User: The target is bis(5'-nucleosyl)-tetraphosphatase (symmetrical) from Peptoniphilus.

Target sequence: MEDQKNEIISIVGEKRYEHILRVRDVAIDLAKNYNISVEKAEIAAYYHDCAKATTQDKIYELCKKYGLKLSYKMQKAPKIIHAPLGAIIANKKFGIEDKDILNAIKYHTTGRENMSMLEKIIFVSDYIEPNRKFDGIDEIRKLAFENIDIALYKSLNNMIGYLLLKDEYIVSDTIGARNYIMEKYKWENSLKHL

Starting nanobody: DVQLVESGGGLVQPGGSLRLSCAASESILKRYSMAWYRQGPGEQRELVAVITSNDRTYYADSVKGRFTISRDNAKNMVYLLMSNLRPEDTAVYYCNRWAGNPWGQGTQVTVSS

Folding the sequences together gives this model.
């Protein structure tokens, strides 16, 4: 991974690279906590933002280069583009073939229904890394190690609430992810205070 | 039960230095990221510094360049070296696993003006 550093920095810049390393460190801790592959968590986190170029025009150039056609939701919510683009780049440029890793990259901005444990870890790690600052972050960080689904649920609610407050487009994938968790916990009767 | 015992606090003059120590279980210290937090009078507990399981370090903006977190796995210890102390650094300092649950009693640091 160190030999990929310069290639990634050339795309995302040094500030984004440091964010990537912070997310990776959190993802490693969560993988240990939940007894899932530390190697997969490290790889997924390391490449999760590899397509987040410094300008939107550069992101569109990468879309053209790697053959990602912009769906309607990507046109309405351009900030989600780098996740599916990043999965393509991780596969084609960096040789990542593991589908769970690629899906963790692909869905790290929106979530989806029935996320794998690795997908949940990457999403939450991106949301809680040590430089993130927002009200309630310490509670979500604690919950991430107690029950990743509760941490994910609260993170998704915060994202949806933020988008509503800014009157921005909300992709249905994020709503689907949130509702999937809500319905799961009704069956388990462990989240009646959501 | 995880045992986290903080020590090394005391009264120090502005501009002075102090090293805080945290005895942590081998299983926690070698496995997880460790952190120092502090809580000033009437304030919420805040994150001060993190040392990851990969020995990367992160600091609150208020302490960058003045504080250094480190660990010694052979001694099962985490340290916070505090230099150029200010009255605003007066707080109870806590050691824990990053995002950990149980809190110890902490160690009081008082920087007299």
């Amino acid at each position: 991974m160190e030999d990929q550093k310069n290639e990634i920095i050339s795309i995302v810049g040094e500030k984004r690279y440091e964010h990537i390393l912070r997310v990776r460190d959190v993802a490693i801790d969560l993988a240990k906590n939940y007894n899932i592959s530390v190697e997969k968590a490290e790889i997924a986190a390391y490449y999760h933002d590899c397509a987040k170029a410094t300008t939107q025009d550069k992101i569109y150039e990468l879309c053209k280069k790697y053959g990602l056609k912009l769906s309607y939701k990507m046109q309405k919510a351009p900030k989600i583009i780098h996740a599916p683009l990043g999965a393509i780049i991780a596969n084609k440029k960096f040789g990542i073939e593991d589908k769970d890793i690629l899906n963790a990259i692909k869905y790290h901005t929106t979530g989806r229904e029935n996320m794998s444990m690795l997908e949940k870890i990457i999403f939450v790690s991106d949301y809680i890394e040590p430089n993130r600052k927002f009200d309630g972050i310490d509670e979500i960080r604690k919950l991430a190690f107690e029950n990743i689904d509760i941490a994910l649920y609260k993170s998704l609610n915060n994202m949806i609430g933020y988008l509503l407050l800014k009157d921005e487009y909300i992709v249905s994938d994020t709503i689907g992810a949130r509702n999937y968790i809500m319905e799961k916990y009704k069956w388990e009767n462990s989240l009646k205070h959501l | 039960d995880v045992q986290l015992v903080e020590s090394g606090g005391g009264l120090v003059q502005p501009g002075g230095s102090l090293r805080l120590s945290c005895a942590a279980s081998e299983s926690i210290l070698k496995r997880y990221s460790m952190a120092w937090y502090r809580q000033g009078p009437g304030e919420q507990r805040e994150l001060v510094a993190v040392i990851t399981s990969n020995d990367r370090t992160y600091y609150a903006d208020s302490v960058k360049g003045r504080f250094t977190i480190s660990r010694d796995n052979a001694k099962n210890m985490v340290y916070l070296l505090m230099s150029n102390l200010r009255p605003e650094d007066t707080a109870v300092y806590y050691c824990n696993r990053w995002a950990g649950n149980p809190w110890g009693q902490g160690t009081q640091v008082t920087v007299s003006s």

Expert: All the structures and effects described here come from computational models, and none has been checked by experiment.

User: Numbering sequentially along each chain, the first step mutates binder Asn101 to Ile. What happens?

Expert: Asn101, in CDR3, rests against target Lys142 and hydrogen bonds to Glu146. Predicted binding is weaker with Ile. It makes no lasting target contact, and binder Trp98 loses target Phe145. A polar side chain probably suits these charged neighbours better.

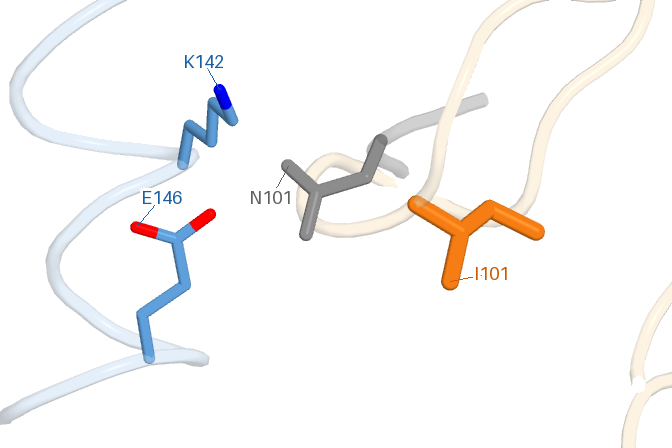
Asn101 to Ile, with the old side chain gray, the new one orange, and target Lys142 and Glu146 blue. Only one of the repeated predictions is pictured each time, with dashes for its possible hydrogen bonds; the discussion ignores those that don't recur across predictions.

User: What about binder Tyr58 to His?

Expert: This CDR2 tyrosine touches target Arg22 and Pro130 and hydrogen bonds to Asp25. The mutation gives weaker predicted binding. His keeps Arg22 and Asp25 but loses Pro130, and the binder's contacts with target Asn33 and Glu146 also go, though others form. The smaller ring may fill this space less well.

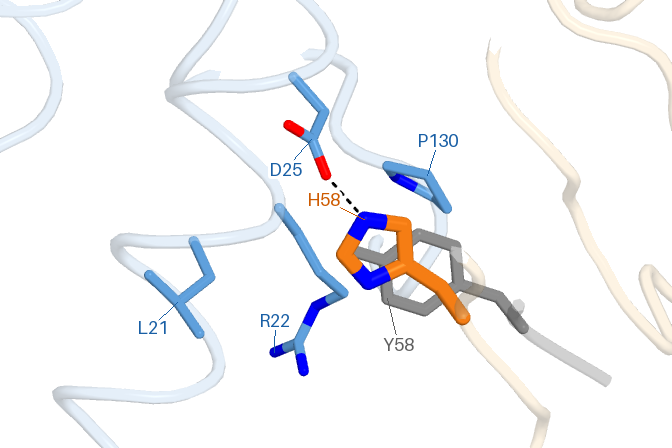
Tyr58 to His, with target Leu21, Arg22, Asp25 and Pro130.

User: And binder Arg97 to Val?

Expert: Arg97, in CDR3, lies against target Phe145. Predicted binding becomes much weaker, so the starting design remains the baseline. Val has no consistent partner on the target, and binder Asn101 loses target Lys142. Val is probably too short to cover the aromatic ring.

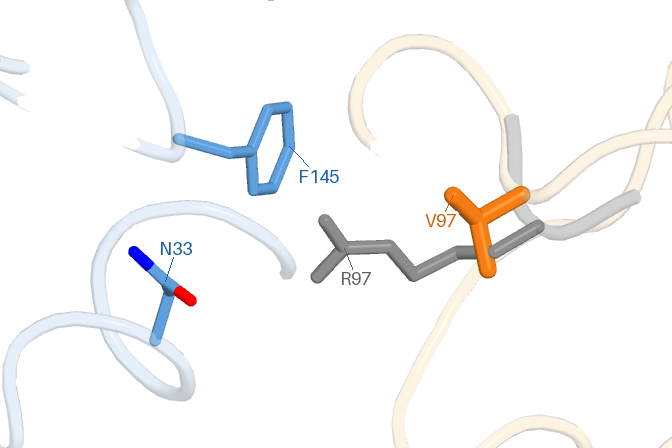
Arg97 to Val, with target Asn33 and Phe145.

User: What does binder Ala99 to Trp do?

Expert: Ala99, also in CDR3, touches target Arg141 and Phe145. With Trp, predicted binding is stronger, and this becomes the baseline. Trp meets the same two residues, presumably covering more of their surface than a methyl group can. Binder Trp98 also gains a hydrogen bond to target Asp29, although binder Arg97 leaves target Phe145 and binder Asn101 loses its bond to target Glu146.

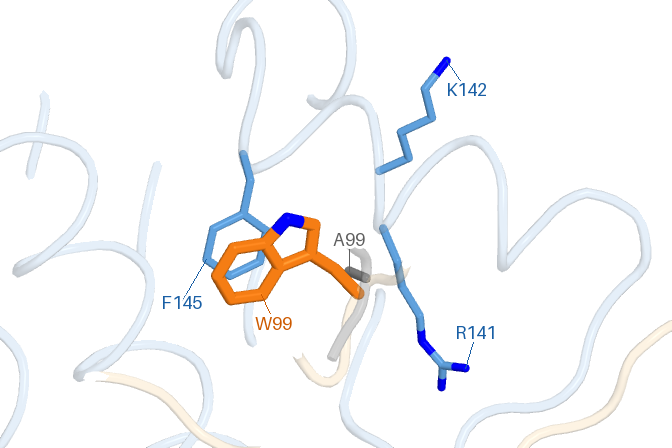
Ala99 to Trp, with target Arg141, Lys142 and Phe145.

User: On that baseline, how does binder Arg56 to Ile fare?

Expert: Arg56, in CDR2, forms salt bridges with target Glu18 and Asp25 and touches Leu21, while sitting near the like-charged Arg24. Predicted binding is far weaker. The variant cannot be placed reliably on the target, so its contacts are unknown. Removing the charge that pairs with both acids is a likely cause.

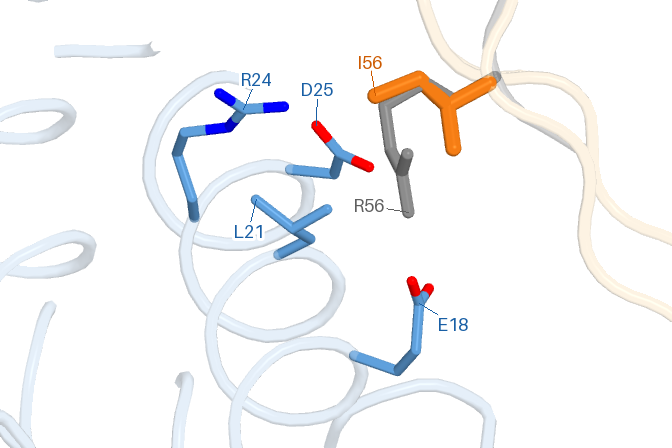
Arg56 to Ile, overlaid on the baseline's pose, with target Glu18, Leu21, Arg24 and Asp25.

User: What if binder Tyr32 goes to Ser?

Expert: In the baseline, this CDR1 tyrosine leans on target Asp29 and Asn33. Ser makes predicted binding much weaker. It holds no stable contact, its neighbour Arg31 loses part of its grip on target Lys32, and binder Trp98 loses its bond to target Asp29. The ring may both cover the helix and brace the loop.

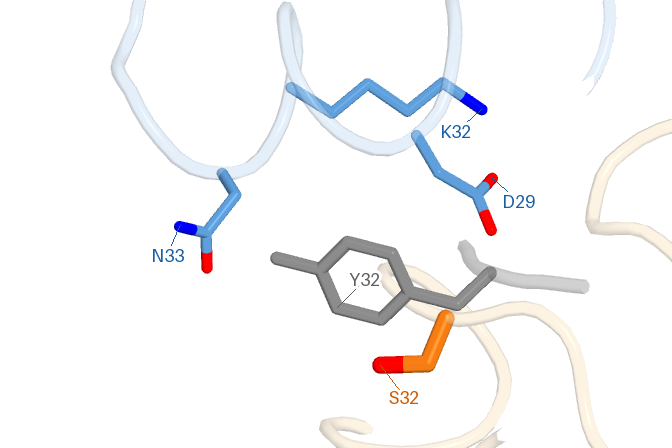
Tyr32 to Ser, with target Asp29, Lys32 and Asn33.

User: How about binder Arg56 to Lys?

Expert: The arginine bridges target Glu18 and Asp25, and Lys carries the same charge. Predicted binding is far weaker, again with no trustworthy placement of the binder. Taken with Ile, this suggests that the site needs the reach and forked, hydrogen-bonding tip of arginine as well as its charge.

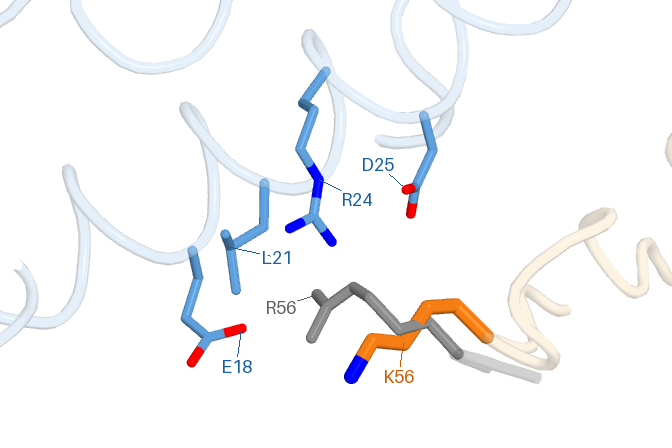
Arg56 to Lys, with target Glu18, Leu21, Arg24 and Asp25.

User: And binder Tyr32 to Asn?

Expert: This replaces the ring lying against target Asp29 and Asn33 with a small amide. The result is weaker predicted binding. Asn finds no steady partner, and binder Ser33 loses its backbone bond to target Asp29. Gains elsewhere, including a salt bridge from binder Asp61 to target Lys133, do not compensate. As with Ser, the missing bulk is the likely problem.

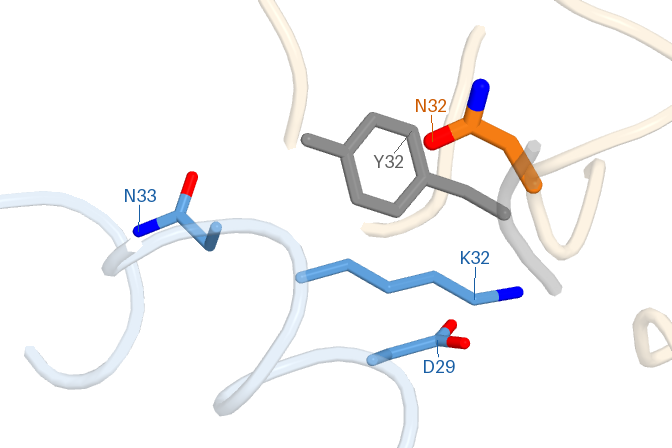
Tyr32 to Asn, with target Asp29, Lys32 and Asn33.

User: What comes of binder Val50 to Leu?

Expert: Val50, in CDR2, has no persistent target contact in the baseline. Predicted binding turns out much weaker. Leu reaches target Pro130, while binder Tyr32 loses target Asp29. These small changes do not explain so large a drop.

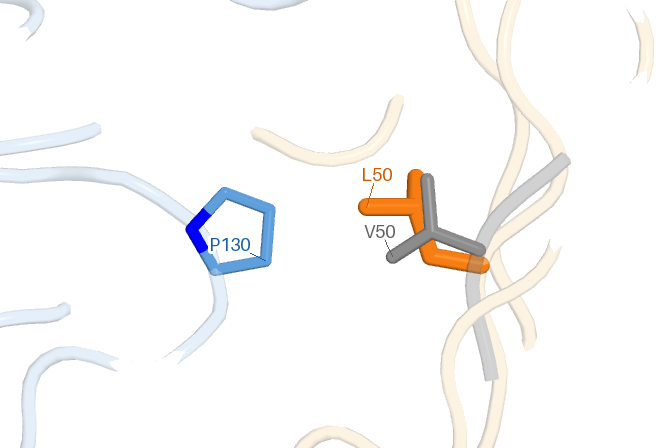
Val50 to Leu, with target Pro130.

User: The next step is binder Thr52 to Phe. What happens?

Expert: Thr52, in CDR2, touches target Asp25. Predicted binding is stronger, and Phe52 joins Trp99 in the baseline. The ring spans target Asp25, Val26 and Pro130. Binder Val50 and Tyr58 also pick up Pro130, and binder Asn54 bonds to Asp25, though CDR1 gives up some contacts. Phe probably fills a partly nonpolar gap between the target's helix and loop.

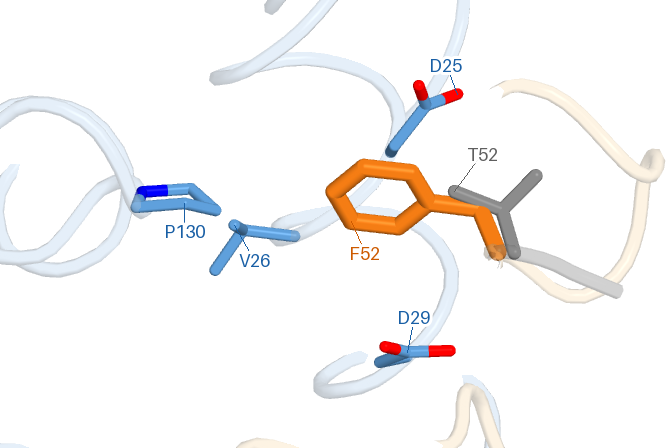
Thr52 to Phe, with target Asp25, Val26, Asp29 and Pro130.

User: What about binder Ser33 to Asp?

Expert: Ser33, in CDR1, hydrogen bonds to target Asp29. With Asp, predicted binding is far weaker, and no dependable bound arrangement emerges. The mutation would set one carboxylate against another, so repulsion is a plausible reason.

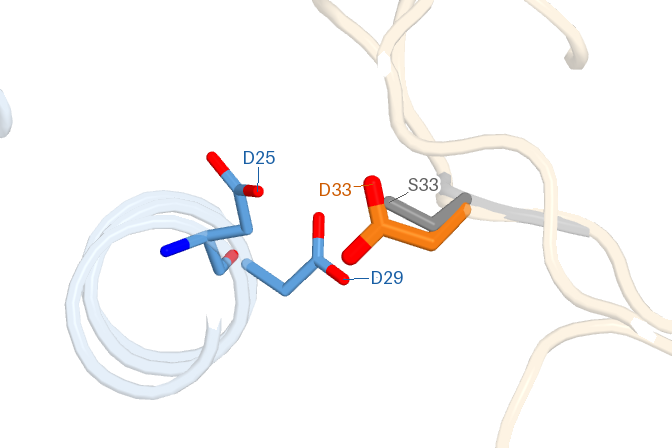
Ser33 to Asp, overlaid on the baseline's pose, with target Asp25 and Asp29.

User: And binder Asn54 to Thr?

Expert: Asn54, in CDR2, hydrogen bonds to target Asp25. This step gives stronger predicted binding, so Thr54 is carried forward. Thr keeps the bond and also nestles against Asp25. Binder Arg31 recovers its fuller hold on target Lys32, and binder Tyr32 returns to target Asp29. A compact hydroxyl side chain may let both loops settle onto the helix.

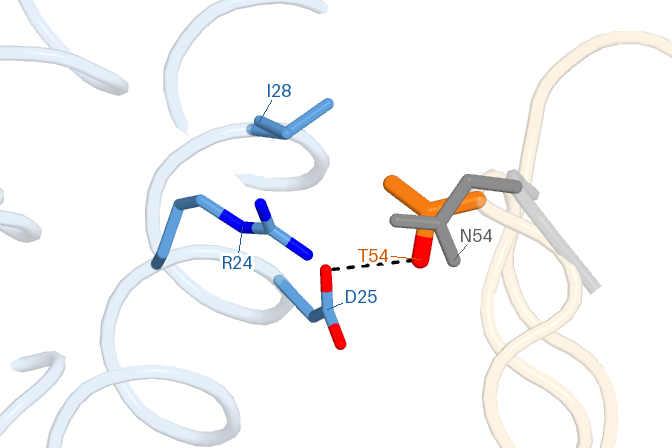
Asn54 to Thr, with target Arg24, Asp25 and Ile28.

User: How does binder Ser33 to Ala compare with that baseline?

Expert: Ser33 now bonds to target Asp29 through both side chain and backbone. Predicted binding is weaker with Ala. It only grazes Asp29, and binder Arg31 lets go of target Lys32. Binder Phe52 and Ser53 gain contacts with Asp29, but these apparently cannot replace the hydroxyl.

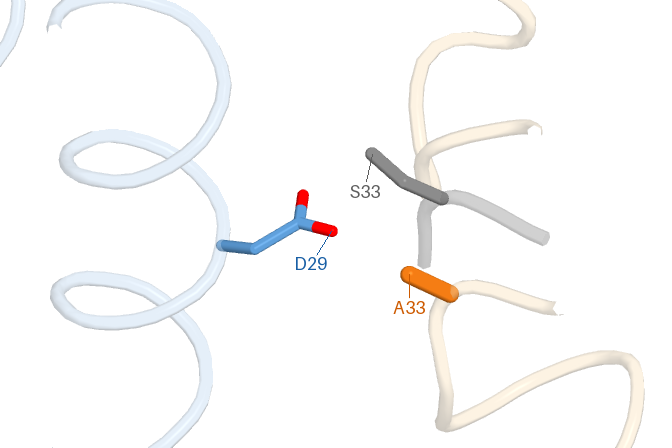
Ser33 to Ala, with target Asp29.

User: What about binder Ser33 to Arg?

Expert: This puts a positive charge where serine hydrogen bonds to target Asp29. Predicted binding comes out much weaker. Arg lies against target Asp29 and Phe145 without forming a salt bridge, and binder Arg31 again loses target Lys32, despite new CDR2 contacts. Together, the variants here suggest a site that needs a small hydrogen bond donor.

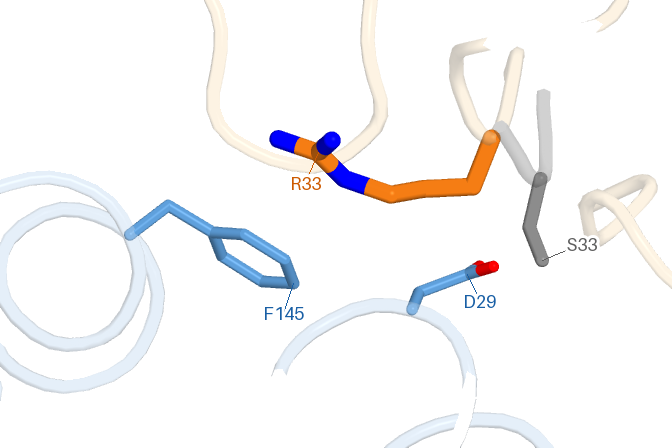
Ser33 to Arg, with target Asp29 and Phe145.

User: What does binder Thr54 to Trp do?

Expert: Thr54 touches target Asp25 and hydrogen bonds to it. The mutation leaves predicted binding weaker. Trp spreads over target Asp25, Ile28 and Asp29, but the hydrogen bond is gone, as is the hold of binder Arg31 on target Lys32. The bond that Asn and Thr both make may matter more than added surface.

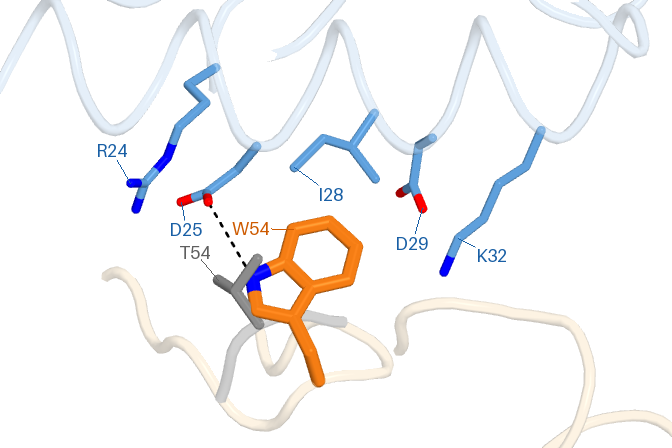
Thr54 to Trp, with target Arg24, Asp25, Ile28, Asp29 and Lys32.

User: And binder Phe52 to Glu?

Expert: In the baseline, Phe52 rests against target Asp25 and Pro130. Predicted binding is far weaker with Glu. It still touches Asp25 but loses Pro130, and its charge sits close to both Asp25 and Asp29. Repulsion probably compounds the loss of the ring.

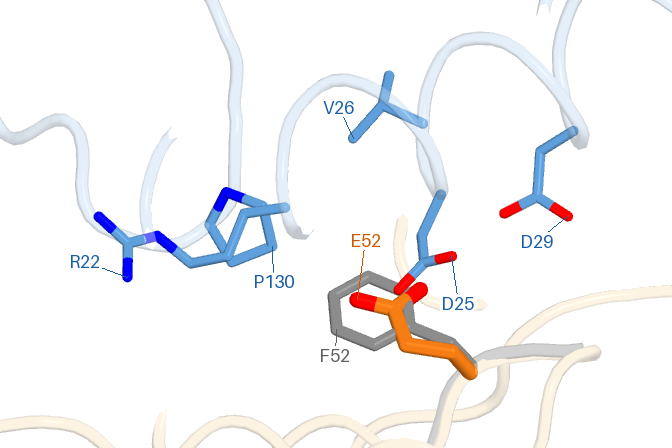
Phe52 to Glu, with target Arg22, Asp25, Val26, Asp29 and Pro130.

User: Which design is best overall?

Expert: It is the one combining Ala99 to Trp, Thr52 to Phe and Asn54 to Thr. Its predicted binding is much stronger than that of the starting nanobody, and its interface is modelled with confidence.

Final sequence: DVQLVESGGGLVQPGGSLRLSCAASESILKRYSMAWYRQGPGEQRELVAVIFSTDRTYYADSVKGRFTISRDNAKNMVYLLMSNLRPEDTAVYYCNRWWGNPWGQGTQVTVSS

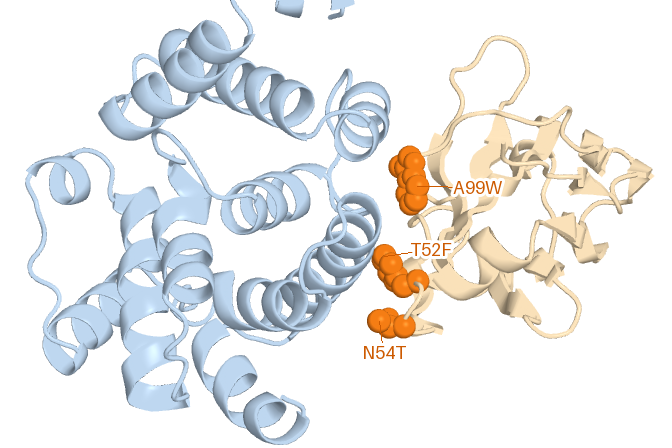
The whole final complex, with the target pale blue, the binder pale orange and the mutated side chains as orange spheres.

User: What does this target want from a binder?

Expert: The predictions favor well-fitted polar partners for the target's acidic helix face. Binder position 56 prefers Arg, bridging target Glu18 and Asp25. Position 54 prefers a compact donor such as Thr for Asp25, and position 33 a small one, Ser, for Asp29.

They also favor aromatic rings around those bonds: binder Tyr32 on target Asp29 and Asn33, binder Phe52 and Tyr58 on target Pro130, and binder Trp99 on target Arg141 and Phe145. Binder Trp98 makes broad contact and Arg31 holds target Lys32, though neither is mutated here. Binder Val50, Arg97 and Asn101 each do better than the one alternative tried.

The changes to avoid, by these predictions, are acidic side chains near target Asp25 and Asp29, smaller replacements for the binder's tyrosines, bulky residues at binder positions 33 and 54, and swapping out Arg56, even for Lys.